Interviewer: The target is a DinB family protein from Phycisphaerae: MVDLTTVRTLLVHNDWANGELLRCAAPLPAAPLDRPIDMGVGSLRRTLLHIYNGEHVWLQRWRRQSETPWPSEDELVAMADLSSRFTRQYQERDAFLATLTPADVARAQVYRDSKGGLFTATLGDMLLQALHHSAHHRAQAVNMLRQVGAEAPELDYMVRVRRPVAT

The starting nanobody, numbered sequentially, is: QVQLVETGGGLVQAGGSLRLSCAASGNIRSLLTMGWFRQAPGKQRELVAAITYFGVTYYADSVKGRFTISRDNTKGSVYLQMNSLKPEDTAVYYCAAGQILNLLTNYDYWGRGTQVTVSS

Predicted structure:
């Protein structure tokens, strides 16, 4: 069973990991951000925007507003603007999650995907999907940062939550 | 592994100004959000102002137009310029920082606080 407390814990990691990628991308000029890389959606800028778009679209699906189209990734978004979009969306997401009871995550609901197909899944699985989608594309973003010679963050879950033992 | 140290508190007359400073040490590049909280005696601690690494800000309604938050990402410092101070601004002010782009929650690091007292 998907547990809302566990989802909230995973979202803190999700938001941390996104923030680390944005921090590492922030000093880059357009050339490395837009360098074509034969992976995923084709460049670092497009990948970071794709992560945002996925979190945006899945939030609408959680809210039963799944007619929202997948936004284009052709926009040459500035990293500061993208960070503002993430910041605003985290507030909207957290406000939505605050309306949920533990039972709500077990309830089935319908969503329409970007190709127009109708599907049913529990809200809990739809929450997990957004987390997995972002994790998948963050791994691509880390690889792209390395390929363009930028600082690449360490995004292992334990990096944020562990503490060294004093010796 | 971040330590936060506040300075700039003190006693000031109503209508006056103070500038609070907070210096971070340790892994300051991980501090994506920094902010100021305050707690008056008998009241809950409240968020006063916050700022992200990218310059996105939040202000509590009670301080909008009077307080300005800023940060220096290279130094790991955050500042609170407090103008037109009122007796109800009297509190211990705490510097706080977090590792995510969330202005409202997930502050993992806290300073020890600095007293601000506004006399009538």
């Amino acid at each position: 069973m998907v547990d809302l407390t566990t989802v909230r814990t995973l979202l803190v990691h999700n938001d941390w990991a996104n923030g680390e990628l944005l921090r590492c991308a922030a000093p880059l000029p357009a050339a490395p951000l837009d360098r074509p890389i034969d992976m995923g959606v084709g460049s670092l800028r497009r990948t970071l925007l794709h992560i945002y778009n996925g979190e945006h679209v899945w939030l609408q699906r959680w809210r039963r507003q799944s007619e929202t189209p997948w936004p284009s990734e052709d926009e040459l978004v500035a990293m500061a603007d993208l960070s503002s979009r993430f910041t605003r969306q985290y507030q909207e997401r957290d406000a939505f999650l605050a309306t949920l009871t533990p039972a709500d995550v077990a309830r089935a609901q319908v969503y329409r995907d970007s190709k127009g197909g109708l599907f049913t899944a529990t809200l809990g699985d739809m929450l997990l999907q957004a987390l997995h989608h972002s994790a998948h594309h963050r791994a691509q973003a880390v690889n792209m940062l390395r390929q363009v010679g930028a600082e690449a963050p360490e995004l292992d879950y334990m990096v944020r939550v562990r503490r060294p033992v004093a010796t | 592994q971040v330590q936060l140290v506040e300075t700039g508190g003190g006693l000031v007359q109503a209508g006056g100004s103070l500038r609070l400073s907070c210096a971070a040490s340790g892994n300051i590049r991980s501090l994506l959000t920094m902010g100021w909280f305050r707690q008056a005696p008998g009241k809950q601690r409240e968020l006063v102002a916050a700022i992200t690494y990218f310059g996105v800000t939040y202000y509590a309604d009670s301080v909008k137009g009077r307080f300005t938050i800023s940060r220096d990402n290279t130094k790991g410092s955050v500042y609170l310029q407090m103008n037109s101070l009122k007796p109800e601004d009297t509190a211990v002010y705490y510097c706080a920082a977090g590792q995510i782009l969330n202005l409202l929650t997930n502050y993992d690091y806290w300073g020890r606080g600095t007293q601000v007292t506004v006399s009538s």

Every structure and binding outcome here comes from computation rather than measurement.

The first trial is I100W+L103I, in CDR3. Binder I100 rests against the target's D15 and W16, and L103 against its T87. What happens?

Designer: Predicted affinity is much lower. W100 keeps those partners and hydrogen-bonds to the target's V12 backbone, while I103 only grazes T87 and Q91. Lost packing at 103 may matter, but the changes are not separated.

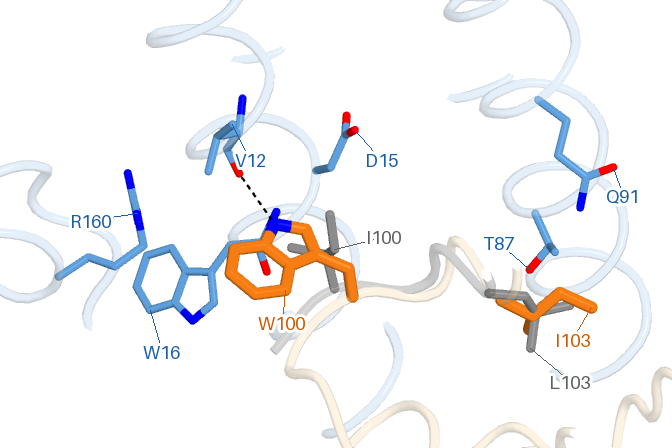
I100W+L103I near target V12, D15, W16 and T87, with old side chains gray, new ones orange and target residues blue. Here and below, any dashes link polar atoms that lie close in one sampled model; some don't hold up in repeat predictions, and the text doesn't count them.

Interviewer: What about F54Y+L101V? F54, in CDR2, lies on target L22, A26 and S83, and L101 on S83 and Y90.

Designer: The pair underperforms in silico. The binder sits differently, with Y54 hydrogen-bonding to target Y90 and the D15 and G19 backbones, and V101 touching T87 and Y90. Those bonds apparently do not compensate for the shift.

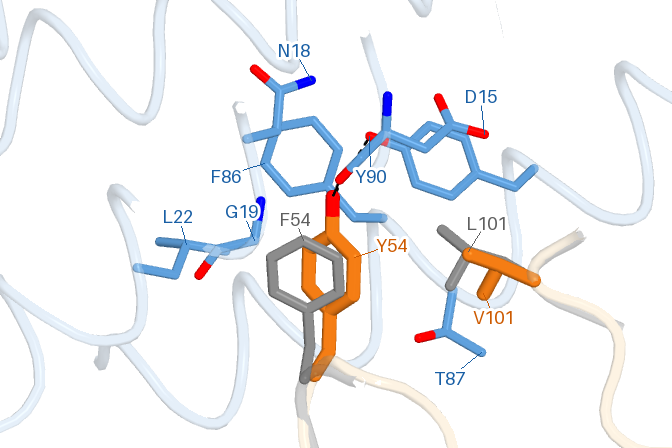
F54Y+L101V, with the binders overlaid, near target D15, G19 and Y90.

Interviewer: Next is R29K+Q99R. R29, in CDR1, forms a salt bridge with target E151 and a backbone hydrogen bond with the similarly charged R23. Q99 hydrogen-bonds to target R160.

Designer: This is predicted to strengthen binding, and becomes the parent. K29 loses both bonds in this model, while R99 bonds to the target's R160 backbone despite their like charges. The contacts do not readily explain the gain.

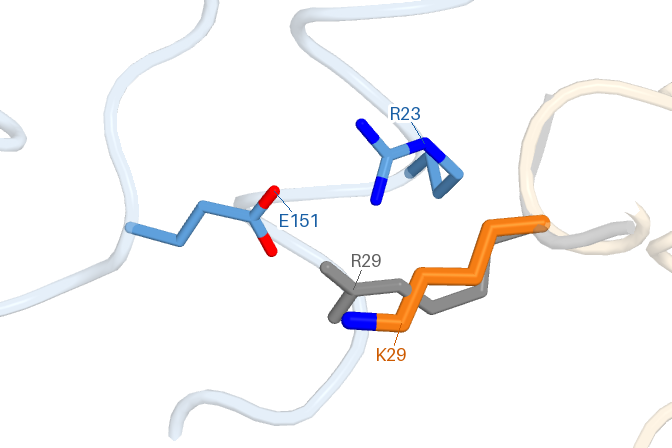
R29K beside target R23 and E151.

Interviewer: And L32W+L104M? L32 sits against target G19 and R23, and L104 against Q91.

Designer: They are predicted to be strongly deleterious. W32 adds a hydrogen bond to target E20, but M104 has no lasting contact. The indole may be too bulky, or the leucine at 104 may be missed.

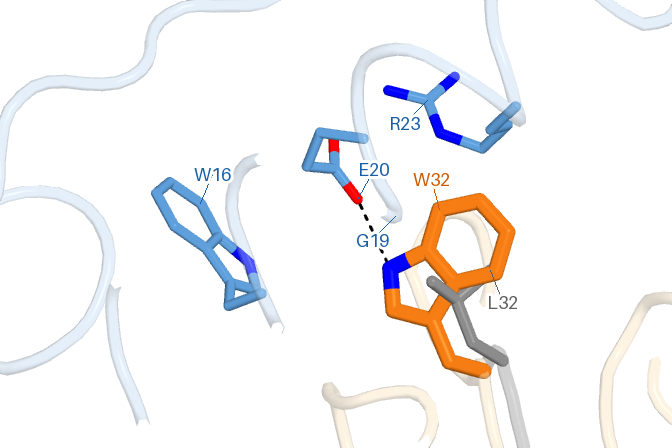
L32W beside target G19, E20 and R23.

Interviewer: How does R99M+I100K fare? R99 holds the target's R160 backbone, and I100 covers D15 and W16.

Designer: Predicted affinity falls sharply, despite extra packing elsewhere. M99 merely brushes the target, and K100 lies along its V12, D15 and W16 without forming a salt bridge. Losing the backbone bond or partly burying a charge could be responsible.

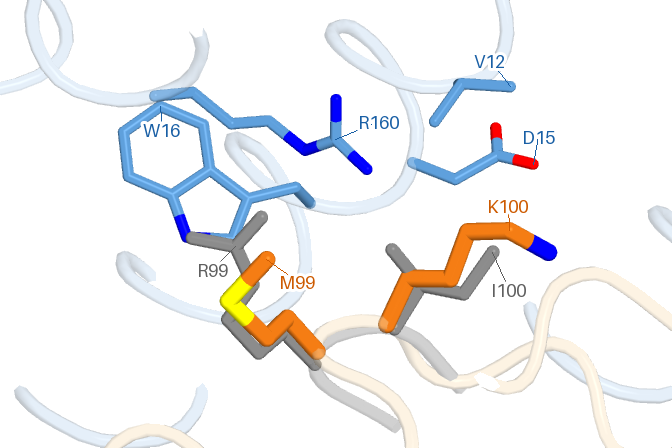
R99M+I100K near target V12, D15, W16 and R160.

Interviewer: Take R99D+N106L. R99 again starts out bonded to target R160, while N106 just skims V12.

Designer: The variant underperforms badly in silico. No reliable binding arrangement emerges, so there are no new contacts to interpret.

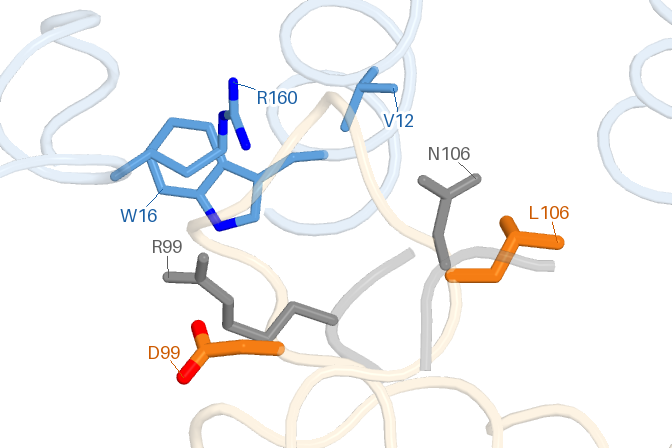
R99D+N106L overlaid on the parent's pose, near target V12, W16 and R160.

Interviewer: What of F54S+L101S? In this parent, F54 spans target L22, A26, A80 and S83, and L101 touches S83.

Designer: Binding is predicted to weaken greatly, and the binder cannot be placed with confidence. Replacing both large hydrophobic side chains with serine probably removes too much packing.

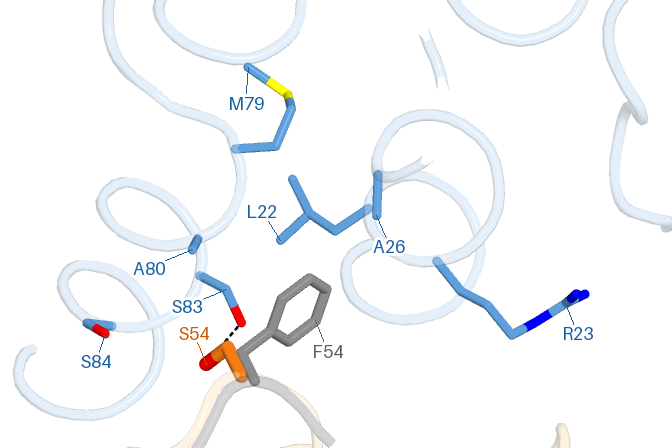
F54S near target L22, A26, A80 and S83.

Interviewer: Now K29E+R99D. K29 is near the target's positive R23, and R99 is bonded to its positive R160.

Designer: Reversing both charges is predicted to be highly deleterious. Binder D99 and D108 form salt bridges with target R160, and D99 touches W16, but E29 lies near the target's negative E151. That repulsion may contribute, although both variants carrying D99 fare poorly.

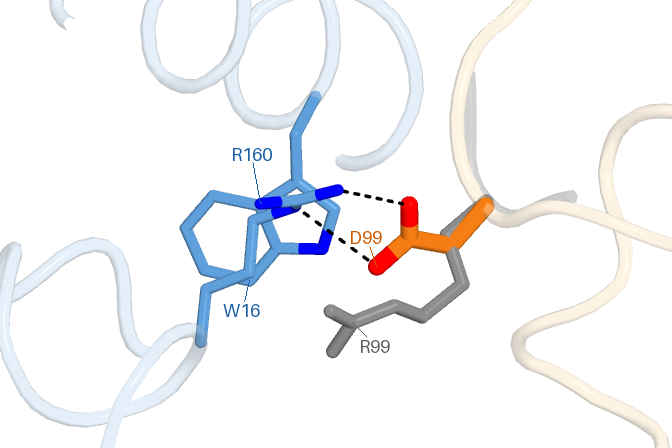
R99D beside target W16 and R160.

Interviewer: Then comes V56T+N102R. V56 leans on target S84, and N102 hydrogen-bonds to D94.

Designer: Predicted affinity is higher, so both changes carry forward. R102 forms salt bridges with target D15 and D94, bonds to the L11 backbone and touches V12, though R93 is nearby. T56 makes only glancing contact, and binder L101 gains a backbone hydrogen bond with target T87. A long cation linking two acids is the likely explanation, though R102 is not tested alone.

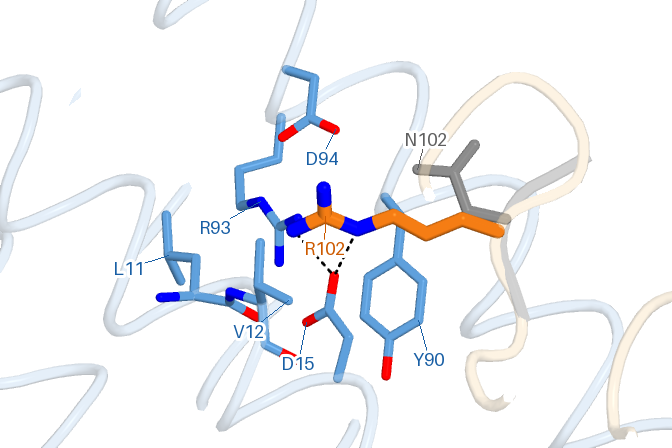
N102R among target L11, D15, R93 and D94.

Interviewer: What does F54L+I100M do? F54 now covers target L22, A26, M79, A80 and S83, and I100 covers V12, D15 and W16.

Designer: It is predicted to be neutral, and the parent stays. L54 keeps every partner except L22, and M100 keeps all of its own. Binder L101 and L104 gain packing, while R102 loses its bridge to target D94. Gains and losses may cancel.

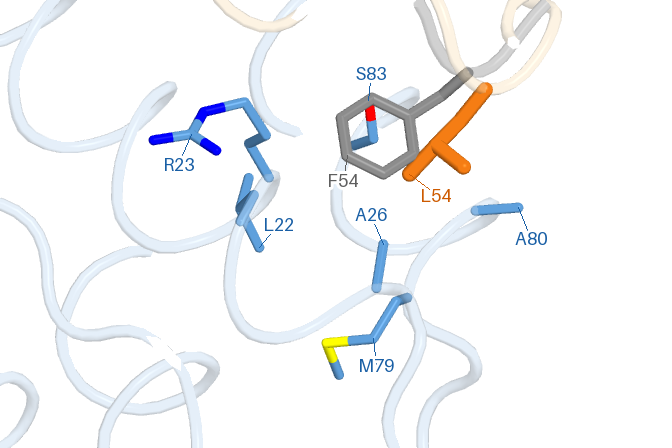
F54L beside target L22, A26, M79, A80 and S83.

Interviewer: Consider I100A+L103T, where I100 meets target V12, D15 and W16, and L103 meets T87.

Designer: Predicted affinity is far lower, with no dependable model of the complex. Shortening both side chains plausibly leaves CDR3 too little surface against the target's helices.

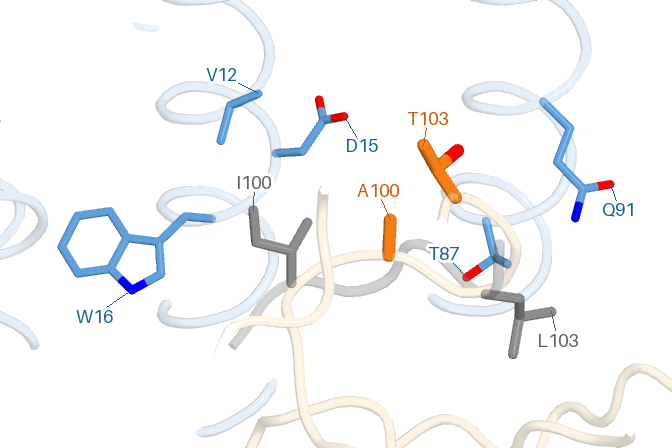
I100A+L103T overlaid on the parent's pose, near target D15, W16 and T87.

Interviewer: And R102V+L103Q? R102 links target D15 and D94, while L103 rests on T87.

Designer: These are predicted to weaken binding severely, and the binder's position becomes uncertain. Valine cannot form salt bridges and glutamine is polar, so either could be the cause.

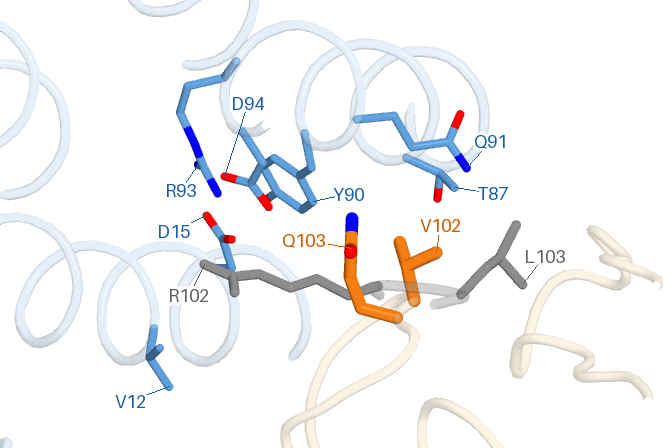
R102V+L103Q near target D15, T87 and D94.

Interviewer: Next is Y53R+I100T. Y53 has no persistent contact in this parent, and I100 still touches target V12, D15 and W16.

Designer: This outperforms in silico and becomes the parent. R53 only grazes target R23, and T100 keeps D15 and W16. Binder L101 trades target G19 for S83, R102 gains Y90, and L104 gains Q91. A smaller residue at 100 may let the loop settle, but neither change can be credited alone.

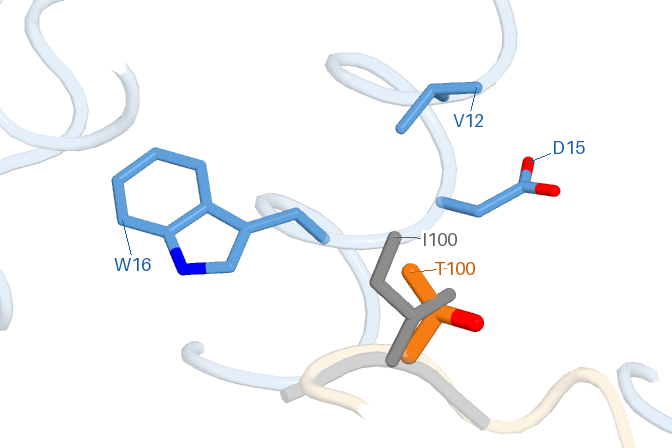
I100T beside target V12, D15 and W16.

Interviewer: How about L32Y+R102G? L32 lies on target G19 and R23. R102 bridges D15 and D94 and also contacts L11, V12 and Y90.

Designer: The combination is predicted to be deleterious. Y32 hydrogen-bonds to target E20 and R23, and binder S30 also bonds to E20, but G102 scarcely reaches Y90. The new bonds seem unable to replace the arginine's network.

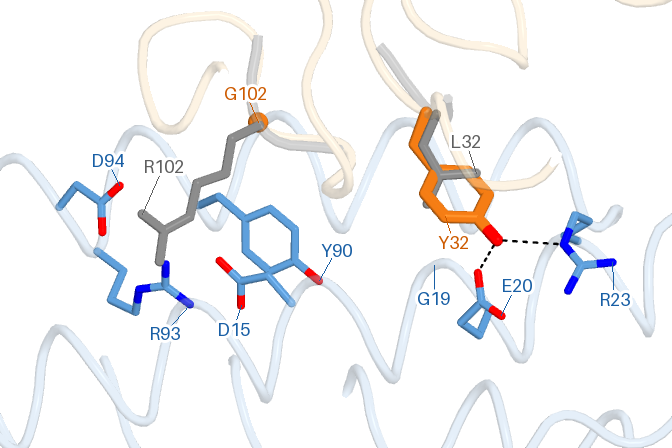
L32Y+R102G near target D15, E20, R23 and D94.

Interviewer: What happens with T56L+R102Y? T56 now hydrogen-bonds to target S84, and R102 holds D15 and D94.

Designer: Predicted affinity drops steeply, and no convincing pose is found. Leucine lacks the hydroxyl and tyrosine lacks the charge, so both polar attachments are probably lost.

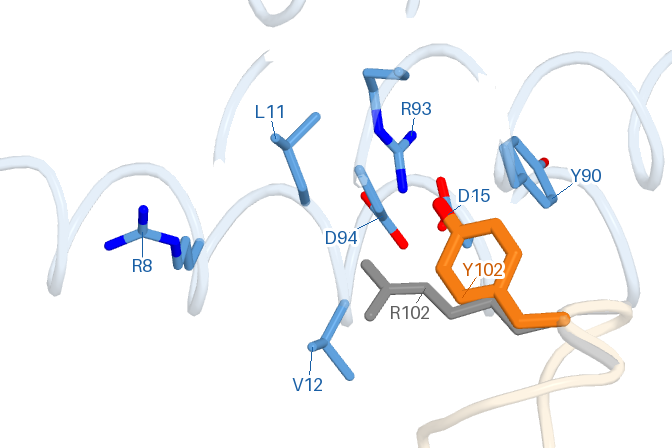
R102Y overlaid on the parent's pose, near target D15, Y90 and D94.

Interviewer: And F54Y+T100V? F54 contacts target L22, A26, A80 and S83, and T100 contacts D15 and W16.

Designer: The pair underperforms in silico. V100 keeps the same partners, but Y54 loses target L22 and A26, and binder L32 loses R23. Both variants carrying Y54 fall behind, suggesting that its hydroxyl suits this largely nonpolar patch poorly.

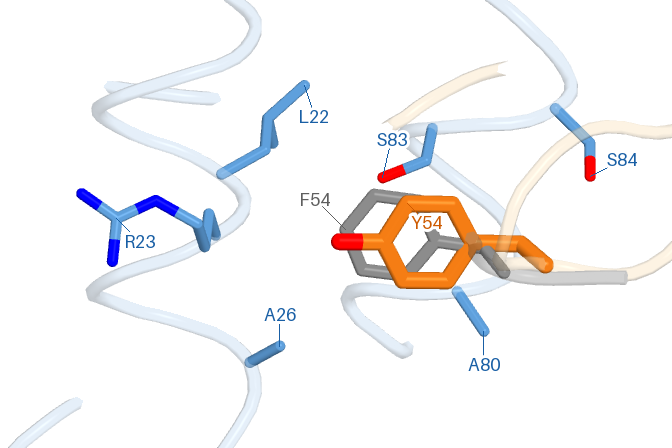
F54Y near target L22, A26, A80 and S83.

Interviewer: Which design comes out best overall?

Designer: The one carrying R29K+Y53R+V56T+Q99R+I100T+N102R. Its predicted affinity is much higher than the starting nanobody's, and its interface is modelled with confidence. Its sequence is: QVQLVETGGGLVQAGGSLRLSCAASGNIKSLLTMGWFRQAPGKQRELVAAITRFGTTYYADSVKGRFTISRDNTKGSVYLQMNSLKPEDTAVYYCAAGRTLRLLTNYDYWGRGTQVTVSS

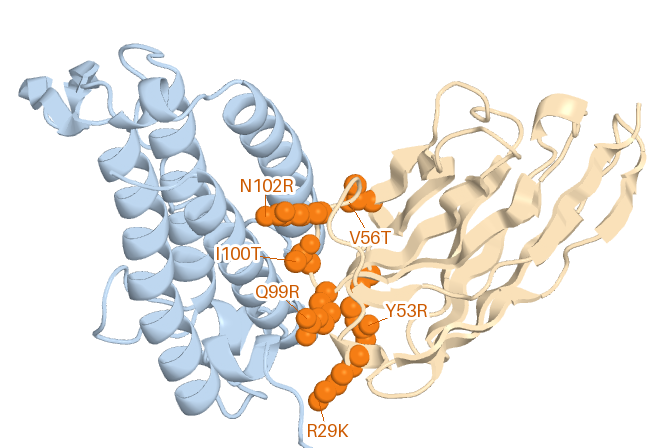
The whole final complex, with the target pale blue, the binder pale orange and the changed side chains as orange spheres.

Interviewer: What does this target want from a binder?

Designer: The predictions favor arginine at binder position 102, linking target D15 and D94, and at 99, reaching the R160 backbone. They favor a hydrophobic side chain at 54, phenylalanine or perhaps leucine, over the target's A26 and A80 patch. Leucines stay at 32, against target G19 and R23, and at 101, 103 and 104, along the helix from S83 to Q91. Threonine fits at 56, bonding to target S84, and at 100, against D15 and W16. Lysine at 29 pairs with target E151 in the final model.

Since the changes come in pairs, the cautions are tentative. The predictions disfavor large aromatics at 32 and 100, lysine or alanine at 100, tyrosine or serine at 54, and acids at 29 and 99. They also disfavor replacing R102 or the CDR3 leucines, and extra hydrogen bonds or salt bridges alone do not guarantee higher predicted affinity.